Interviewer: The target is a GvpL/GvpF family gas vesicle protein from an Acidobacteriota bacterium.

Target sequence: MPLLLYAVIEGGEPGPELPSGVAGVTIQSMKASGLRCFYAAHRILLGFDPRETALEFHRVVQAIFRAADVIPFRFPTLLADETQLRSELQTRAAKYHEDLARVRGRVQMEIRIEFSNGGRDEARAKLSGAEYLRTRQSRQATLECVAAMLNRAVCGLLADWRQHELRDQLRCFALVGRTSVTEFERVLASAKIAPELRARISGPWPATAFFSEERENTPGAPMS

Starting minibinder sequence: MIKFIKRFLERYAKFSGMTKEEVEKLLEEIKSDPELYKQWSEFIKKYKEFFKAYGYDEEEYED

Predicted starting complex, target first:
Amino acid sequence: MPLLLYAVIEGGEPGPELPSGVAGVTIQSMKASGLRCFYAAHRILLGFDPRETALEFHRVVQAIFRAADVIPFRFPTLLADETQLRSELQTRAAKYHEDLARVRGRVQMEIRIEFSNGGRDEARAKLSGAEYLRTRQSRQATLECVAAMLNRAVCGLLADWRQHELRDQLRCFALVGRTSVTEFERVLASAKIAPELRARISGPWPATAFFSEERENTPGAPMS
Amino acid sequence: MIKFIKRFLERYAKFSGMTKEEVEKLLEEIKSDPELYKQWSEFIKKYKEFFKAYGYDEEEYED
Repeated sequence: MPLLLYAVIEGGEPGPELPSGVAGVTIQSMKASGLRCFYAAHRILLGFDPRETALEFHRVVQAIFRAADVIPFRFPTLLADETQLRSELQTRAAKYHEDLARVRGRVQMEIRIEFSNGGRDEARAKLSGAEYLRTRQSRQATLECVAAMLNRAVCGLLADWRQHELRDQLRCFALVGRTSVTEFERVLASAKIAPELRARISGPWPATAFFSEERENTPGAPMS
Repeated sequence: MIKFIKRFLERYAKFSGMTKEEVEKLLEEIKSDPELYKQWSEFIKKYKEFFKAYGYDEEEYED
């Protein structure tokens, strides 16, 4: 019986009370190697709305996250059976424990910084190649300057901070204590940002941006 | 947006048992119906906010 994987937590904690899983299937758990993994029997979902299915998965992961520090799986992650699941947990145990220790008691907040016009500037479309590059560099420097100011404003609340450039945006990820989320949001809401920019805050999320990368981050990579 | 919807449906089909033809048919229906496209766009935006921290963004198309 194939298994749909939801998430991994520290194995010493009692499992939280969970809603029914995807397609109404009861969520099960397995303890192995000091970890607890939540999963369910997989079923063929012909006639089910893909959107509702993905949201059902999300609701279960959120219920686990409210109760514990969590390493979520990507929807959908499938394994062949419970024997394979136990083997994968044993093989990956050191990585999961390291990641859980790194984020223990903490959550991820995201700050997205962008220009108020959404970066789609018709004046930019009319620029020569050299003018376009200068404008892009100036806009990126502005975004980074705002990120640095926001980082300084919340630095006392941070366990870690990471940034990724996107087209005409800067995404910042902040690792903060679970009990610091409200203060983090309050400090950022009081920050003075130039009117041509906006910062959008979201979270709290599982701290996936702060897990270590390895060659195989997802259990149950395609079986072939 | 259409690229993201297509990638989501392709992964969903592997899980759900939908055929390649069923995925293509649904994708064409989404493209051709403005109200359905809007509903899927709203879903994808919500889904990205909830699932990006779960590793989905790491493998998602960034455009």

Designer: Every structure and binding effect discussed here is a computational prediction, not a measurement.

Interviewer: How would you describe the impact of the binder mutation E58D on binding?

Designer: Negative, most likely, so the starting design remains the current lead. Position 58 sits in a loop, and neither glutamate nor the shorter aspartate holds a steady contact with the target. The contacts don't explain the predicted loss.

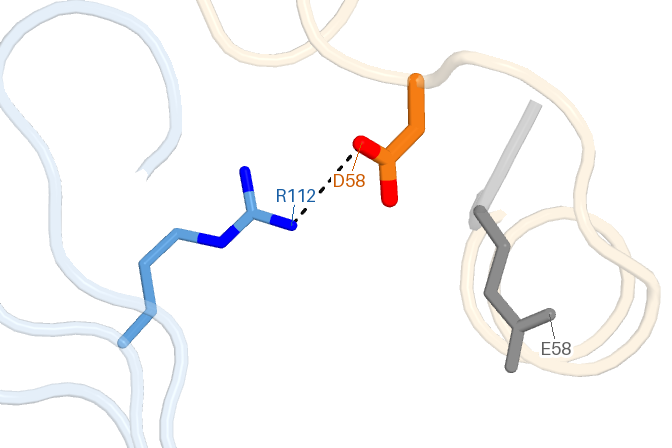
E58D near target Arg112, with the old binder laid onto the new pose, the old side chain gray, the new one orange and target residues blue. Throughout, dashed lines are the polar contacts of just the one model drawn; some don't hold up in repeat predictions, and the text doesn't count them.

Interviewer: Is binding to the target diminished in the F15R variant?

Designer: Yes, it is predicted to be greatly diminished. Phe15, in the binder's first helix, nestles among the target's Leu4, Val22, His42, Leu45, Phe75, Pro76 and Leu78. With arginine, there is no reliable placement for the binder. I infer that this largely hydrophobic pocket suits a ring and offers little to offset burying a charge.

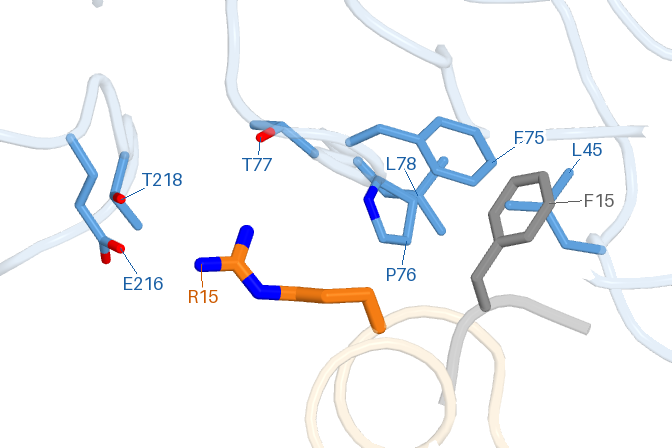
F15R with target Leu45, Phe75, Pro76, Thr77 and Leu78.

Interviewer: With F8R, does the binder become less sticky toward the target?

Designer: Yes, far less sticky in the prediction. Binder Phe8, also in the first helix, lies against target Pro50 and Ala54, and the arginine variant has no trustworthy pose. Those small nonpolar residues give a ring a surface to cover, but give arginine no charged partner.

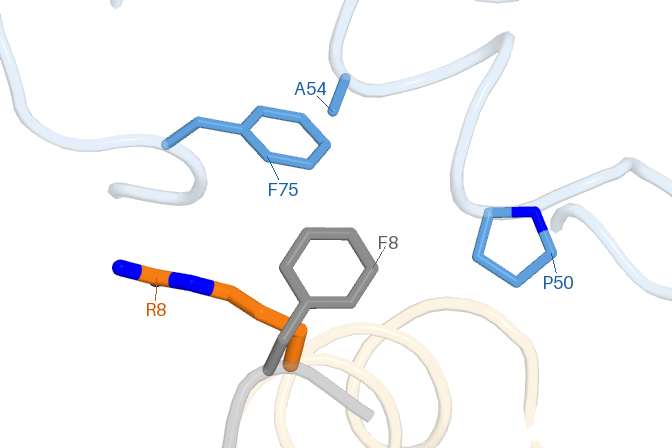
F8R laid onto the earlier design's pose, with target Pro50, Ala54 and Phe75.

Interviewer: What impact does F51H have?

Designer: Negligible, most likely, and the current lead stays. In the binder's third helix, Phe51 touches target Phe57 and His58, while histidine leans on target Arg74 instead. A smaller, more polar ring seems acceptable here, perhaps because it finds another surface to rest on.

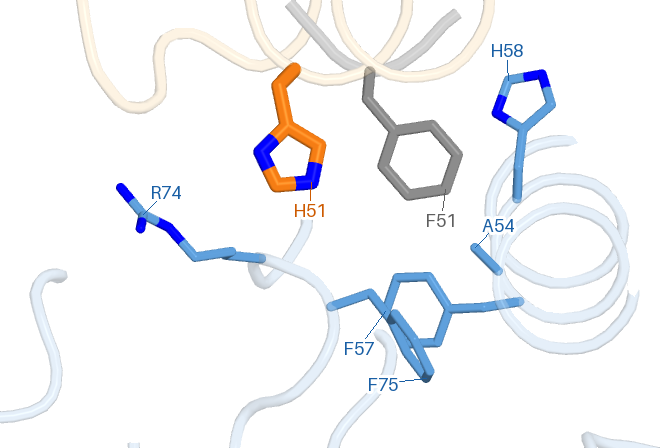
F51H with target Ala54, Phe57, His58, Arg74 and Phe75.

Interviewer: Is binding diminished with E59Y?

Designer: No, it is predicted to be about the same, so the mutation isn't kept. Neither residue at this loop position engages the target steadily. Binder Tyr56 gains hydrogen bonds to the backbone of target Arg74 and Phe75, but they bring no clear advantage.

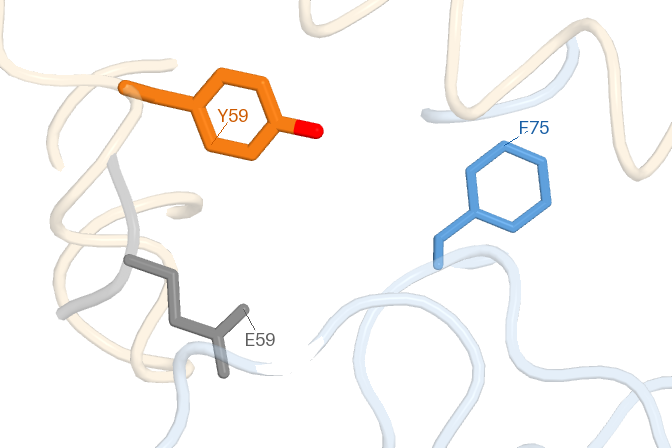
E59Y near target Phe75, with the old binder laid onto the new pose.

Interviewer: Does F8K make the binder less sticky?

Designer: Yes, much less sticky, as modelled. Lysine replaces the ring covering target Pro50 and Ala54, and the binder's position becomes uncertain. As with arginine, a long chain ending in a positive charge appears a poor substitute on this nonpolar patch.

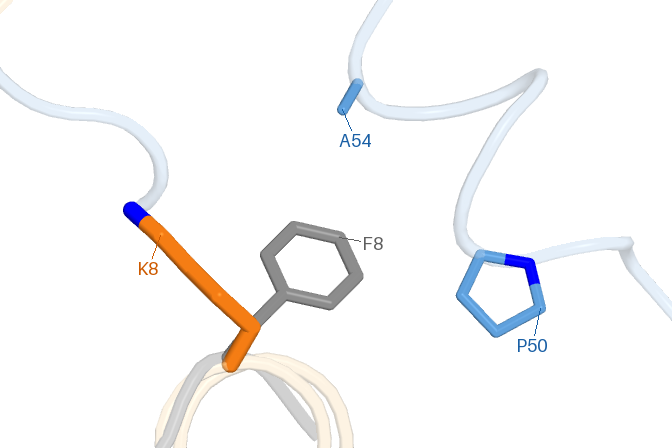
F8K laid onto the earlier design's pose, with target Pro50 and Ala54.

Interviewer: How would you describe the impact of Y54G?

Designer: Probably negligible, and it isn't carried forward. Tyr54, in the binder's third helix, contacts target His58, Val61, Pro72 and Pro206 and hydrogen bonds to Gln62. Glycine only grazes target Thr208 and Ala209. Meanwhile, binder Tyr47 gains a hydrogen bond to the backbone of target Phe75. That may compensate in part, but the contacts don't fully explain why losing so large a side chain costs so little.

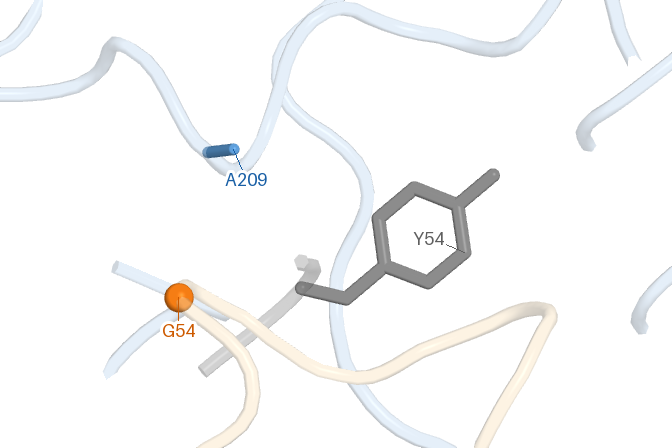
Y54G near target Ala209, with the old binder laid onto the new pose.

Interviewer: Is binding diminished in the F43M variant?

Designer: Yes, the prediction has it diminished. Phe43, in the binder's third helix, rests against target Arg51, Ala54 and Leu55, and the methionine variant can't be placed with confidence. Methionine is hydrophobic too, so the flat ring may be what matters, since it can lie along an arginine while covering nonpolar neighbours.

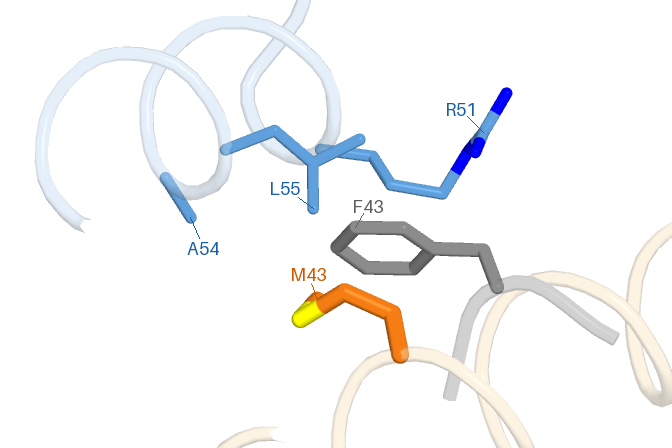
F43M with target Arg51, Ala54 and Leu55.

Interviewer: With E49I, does the binder become less sticky?

Designer: No, it is expected to be about equally sticky, so the current lead stands. Glutamate and isoleucine both lean on target Trp205 from the binder's third helix, and binder Tyr56 adds a hydrogen bond to the backbone of target Phe75. The carbon portion of either side chain may be enough for the tryptophan.

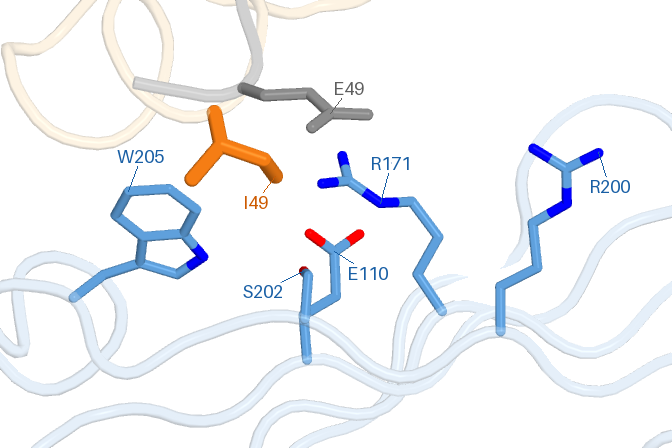
E49I with target Glu110, Arg171, Arg200, Ser202 and Trp205.

Interviewer: What is the impact of F43I?

Designer: Negative, most likely. The ring against target Arg51, Ala54 and Leu55 gives way to a shorter, branched side chain, and no dependable pose emerges. Together with methionine, this suggests that hydrophobicity alone is insufficient at binder position 43.

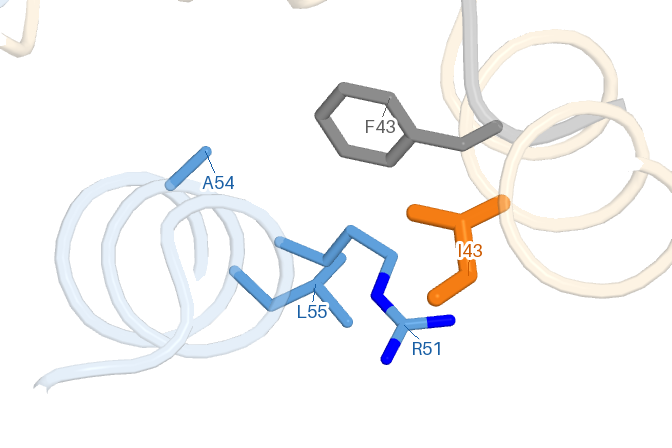
F43I with target Arg51, Ala54 and Leu55.

Interviewer: Does F8E diminish binding?

Designer: Yes, severely, according to the prediction. With glutamate replacing the ring over target Pro50 and Ala54, the binding arrangement is again unresolved. Both signs of charge fare badly, which points to the loss of nonpolar cover as the likely cause.

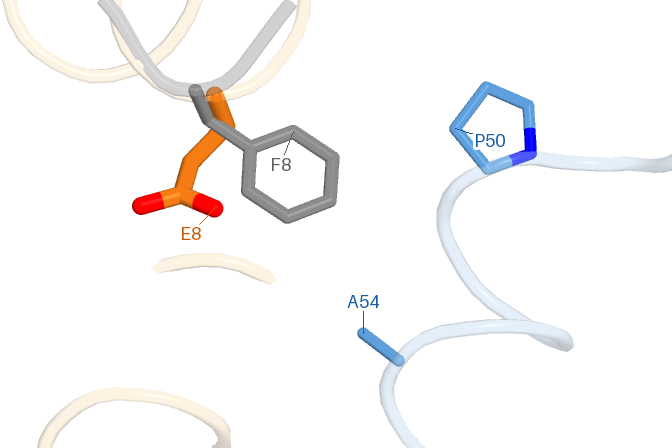
F8E laid onto the earlier design's pose, with target Pro50 and Ala54.

Interviewer: Is the F43D variant less sticky toward the target?

Designer: Yes, it is computed to be far less sticky. Aspartate could in principle pair with target Arg51, but the variant has no convincing pose. It gives up both the ring and the hydrophobic surface facing target Ala54 and Leu55, which may be why it fares worse than methionine or isoleucine.

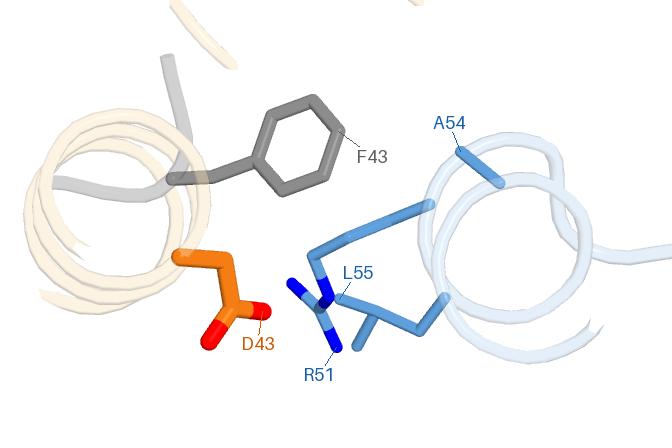
F43D with target Arg51, Ala54 and Leu55.

Interviewer: How would you describe the impact of D63E?

Designer: Negligible, most likely, so it isn't retained. This is the binder's C-terminal residue, and either acid merely brushes target Arg167. Binder Tyr54 picks up contact with target Phe57, but keeping the same charge at the edge of the interface appears to change little.

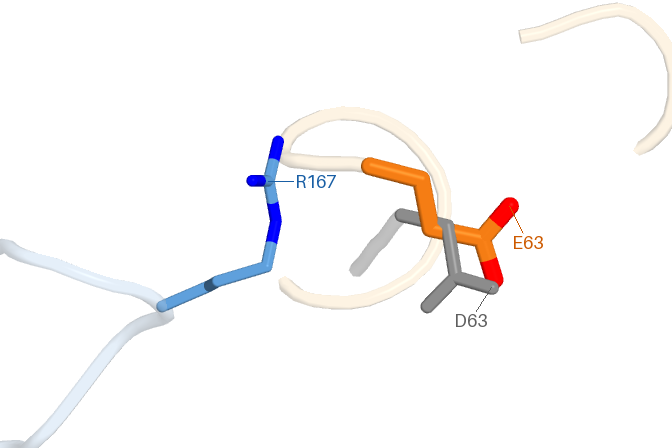
D63E with target Arg167.

Interviewer: Is binding diminished with E49K?

Designer: No, it is predicted to be essentially undiminished, and the starting design is still the current lead. Lysine rests on target Trp205 as glutamate does. Binder Tyr54 gains contact with target Phe57, and both it and binder Tyr56 form hydrogen bonds to the backbone of target Phe75, without clear benefit. Position 49 thus tolerates acidic, basic and nonpolar residues.

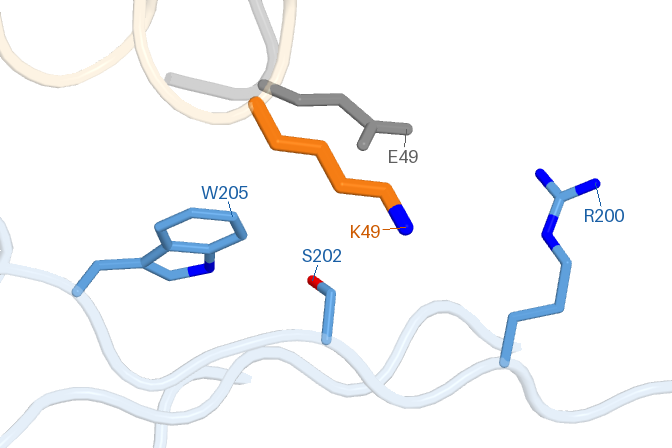
E49K with target Arg200, Ser202 and Trp205.

Interviewer: With Y12M, does the binder become less sticky?

Designer: No, it is predicted to become stickier, and this variant becomes the current lead. Tyr12, in the binder's first helix, touches target Pro50 and Thr53 and hydrogen bonds to the backbone of Phe48. Methionine gives up that bond, keeps the other contacts, and packs against target Phe48 and Phe75.

The pose shifts too. Binder Phe15 and Ser16 now meet target Phe48, binder Phe15 leaves target Phe75, and binder Tyr56 hydrogen bonds to the Phe75 backbone. My inference is that a flexible, nonpolar chain fits between the target's rings better than a rigid tyrosine does, letting the helix settle differently.

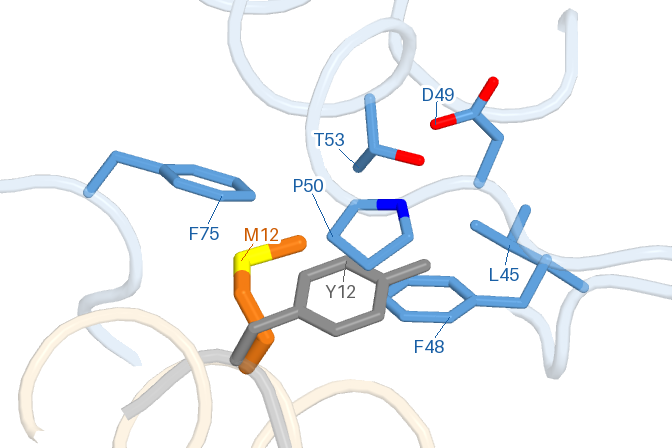
Y12M with target Leu45, Phe48, Asp49, Pro50, Thr53 and Phe75.

Interviewer: What is the impact of adding A53P to that design?

Designer: Positive, most likely, making Y12M+A53P the current lead. Ala53, late in the binder's third helix, only skims target Thr208, whereas proline sits against target Pro206. In the binder's first helix, Met12 gains target Ala54, Lys14 gains Pro76, and Phe15 regains Phe75. Binder Lys48 is no longer close to the like-charged target Arg112, although binder Glu58 loses a salt bridge to that arginine and binder Tyr56 loses its bond to the target Phe75 backbone.

Proline often disrupts helices, but near a helix end its rigidity and compact nonpolar ring may help seat the binder.

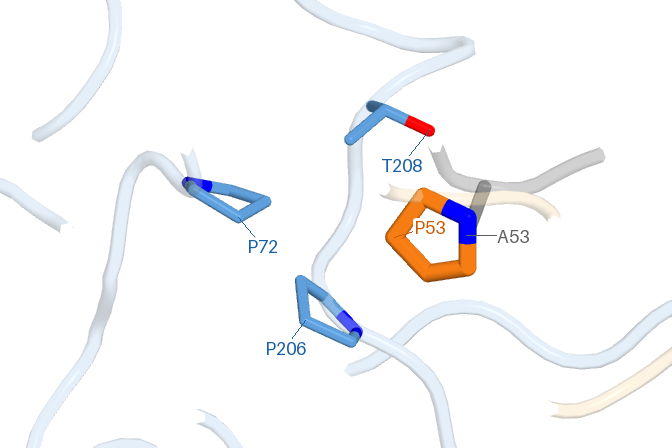
A53P with target Pro72, Pro206 and Thr208.

Interviewer: Is binding diminished when K46F is added to the current lead?

Designer: Yes, it is predicted to fall sharply, so lysine stays. Lys46, in the binder's third helix, has no lasting target contact. Phenylalanine reaches target Arg51, and the pose shifts. Binder Arg11, Met12 and Phe15 gain contacts with target Arg74, Pro76 and Leu78, respectively. However, binder Phe8 loses target Ala54, Leu9 loses Pro50, and Arg11 loses its hydrogen bond to the Phe75 backbone. The new ring seems to gain its contact by displacing more valuable ones.

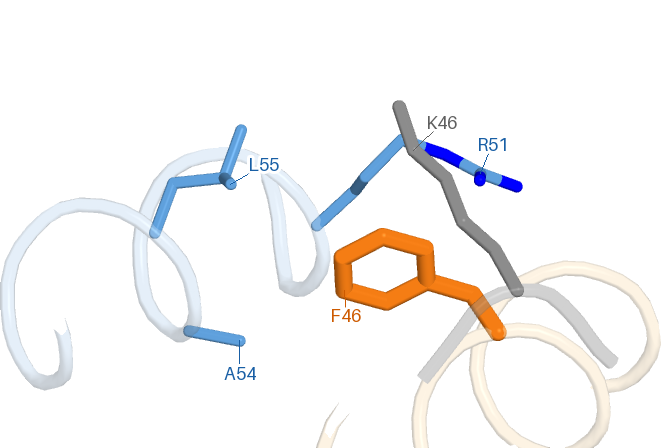
K46F with target Arg51, Ala54 and Leu55, with the old binder laid onto the new pose.

Interviewer: Which design comes out best overall?

Designer: Y12M+A53P, which is predicted to be far better than the start and has a confidently modelled interface.

Final sequence: MIKFIKRFLERMAKFSGMTKEEVEKLLEEIKSDPELYKQWSEFIKKYKEFFKPYGYDEEEYED

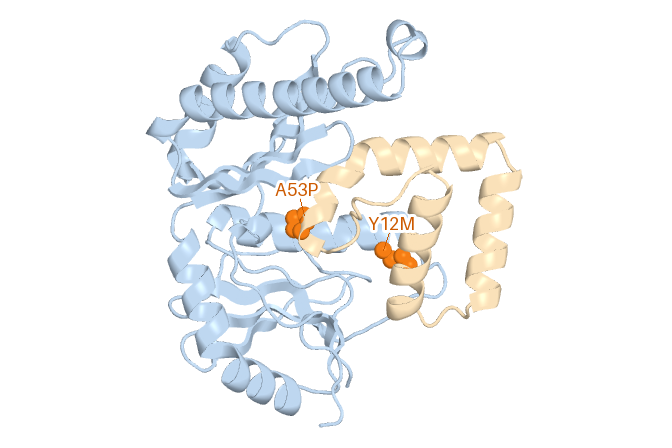
The final complex, with the target pale blue, the binder pale orange and the side chains changed by Y12M+A53P as orange spheres.

Interviewer: What does this target want from a binder?

Designer: The predictions favor nonpolar packing, carried by binder Phe8 over target Pro50 and Ala54, binder Phe15 in the pocket around target Leu4, Val22 and Pro76, and binder Phe43 against target Arg51 and Leu55. They also favor a flexible methionine at binder position 12, between target Phe48 and Phe75, and a proline at 53, against target Pro206. Binder positions 49, 51, 54, 59 and 63 tolerate the replacements tried in the starting design, though none brings a clear gain.

They argue against charge at binder positions 8, 15 and 43, against trading the ring at 43 for methionine or isoleucine, and against shortening Glu58 to aspartate. Avoid phenylalanine at 46 as well, since its extra contact comes with the first helix shifting on the target's nonpolar patch.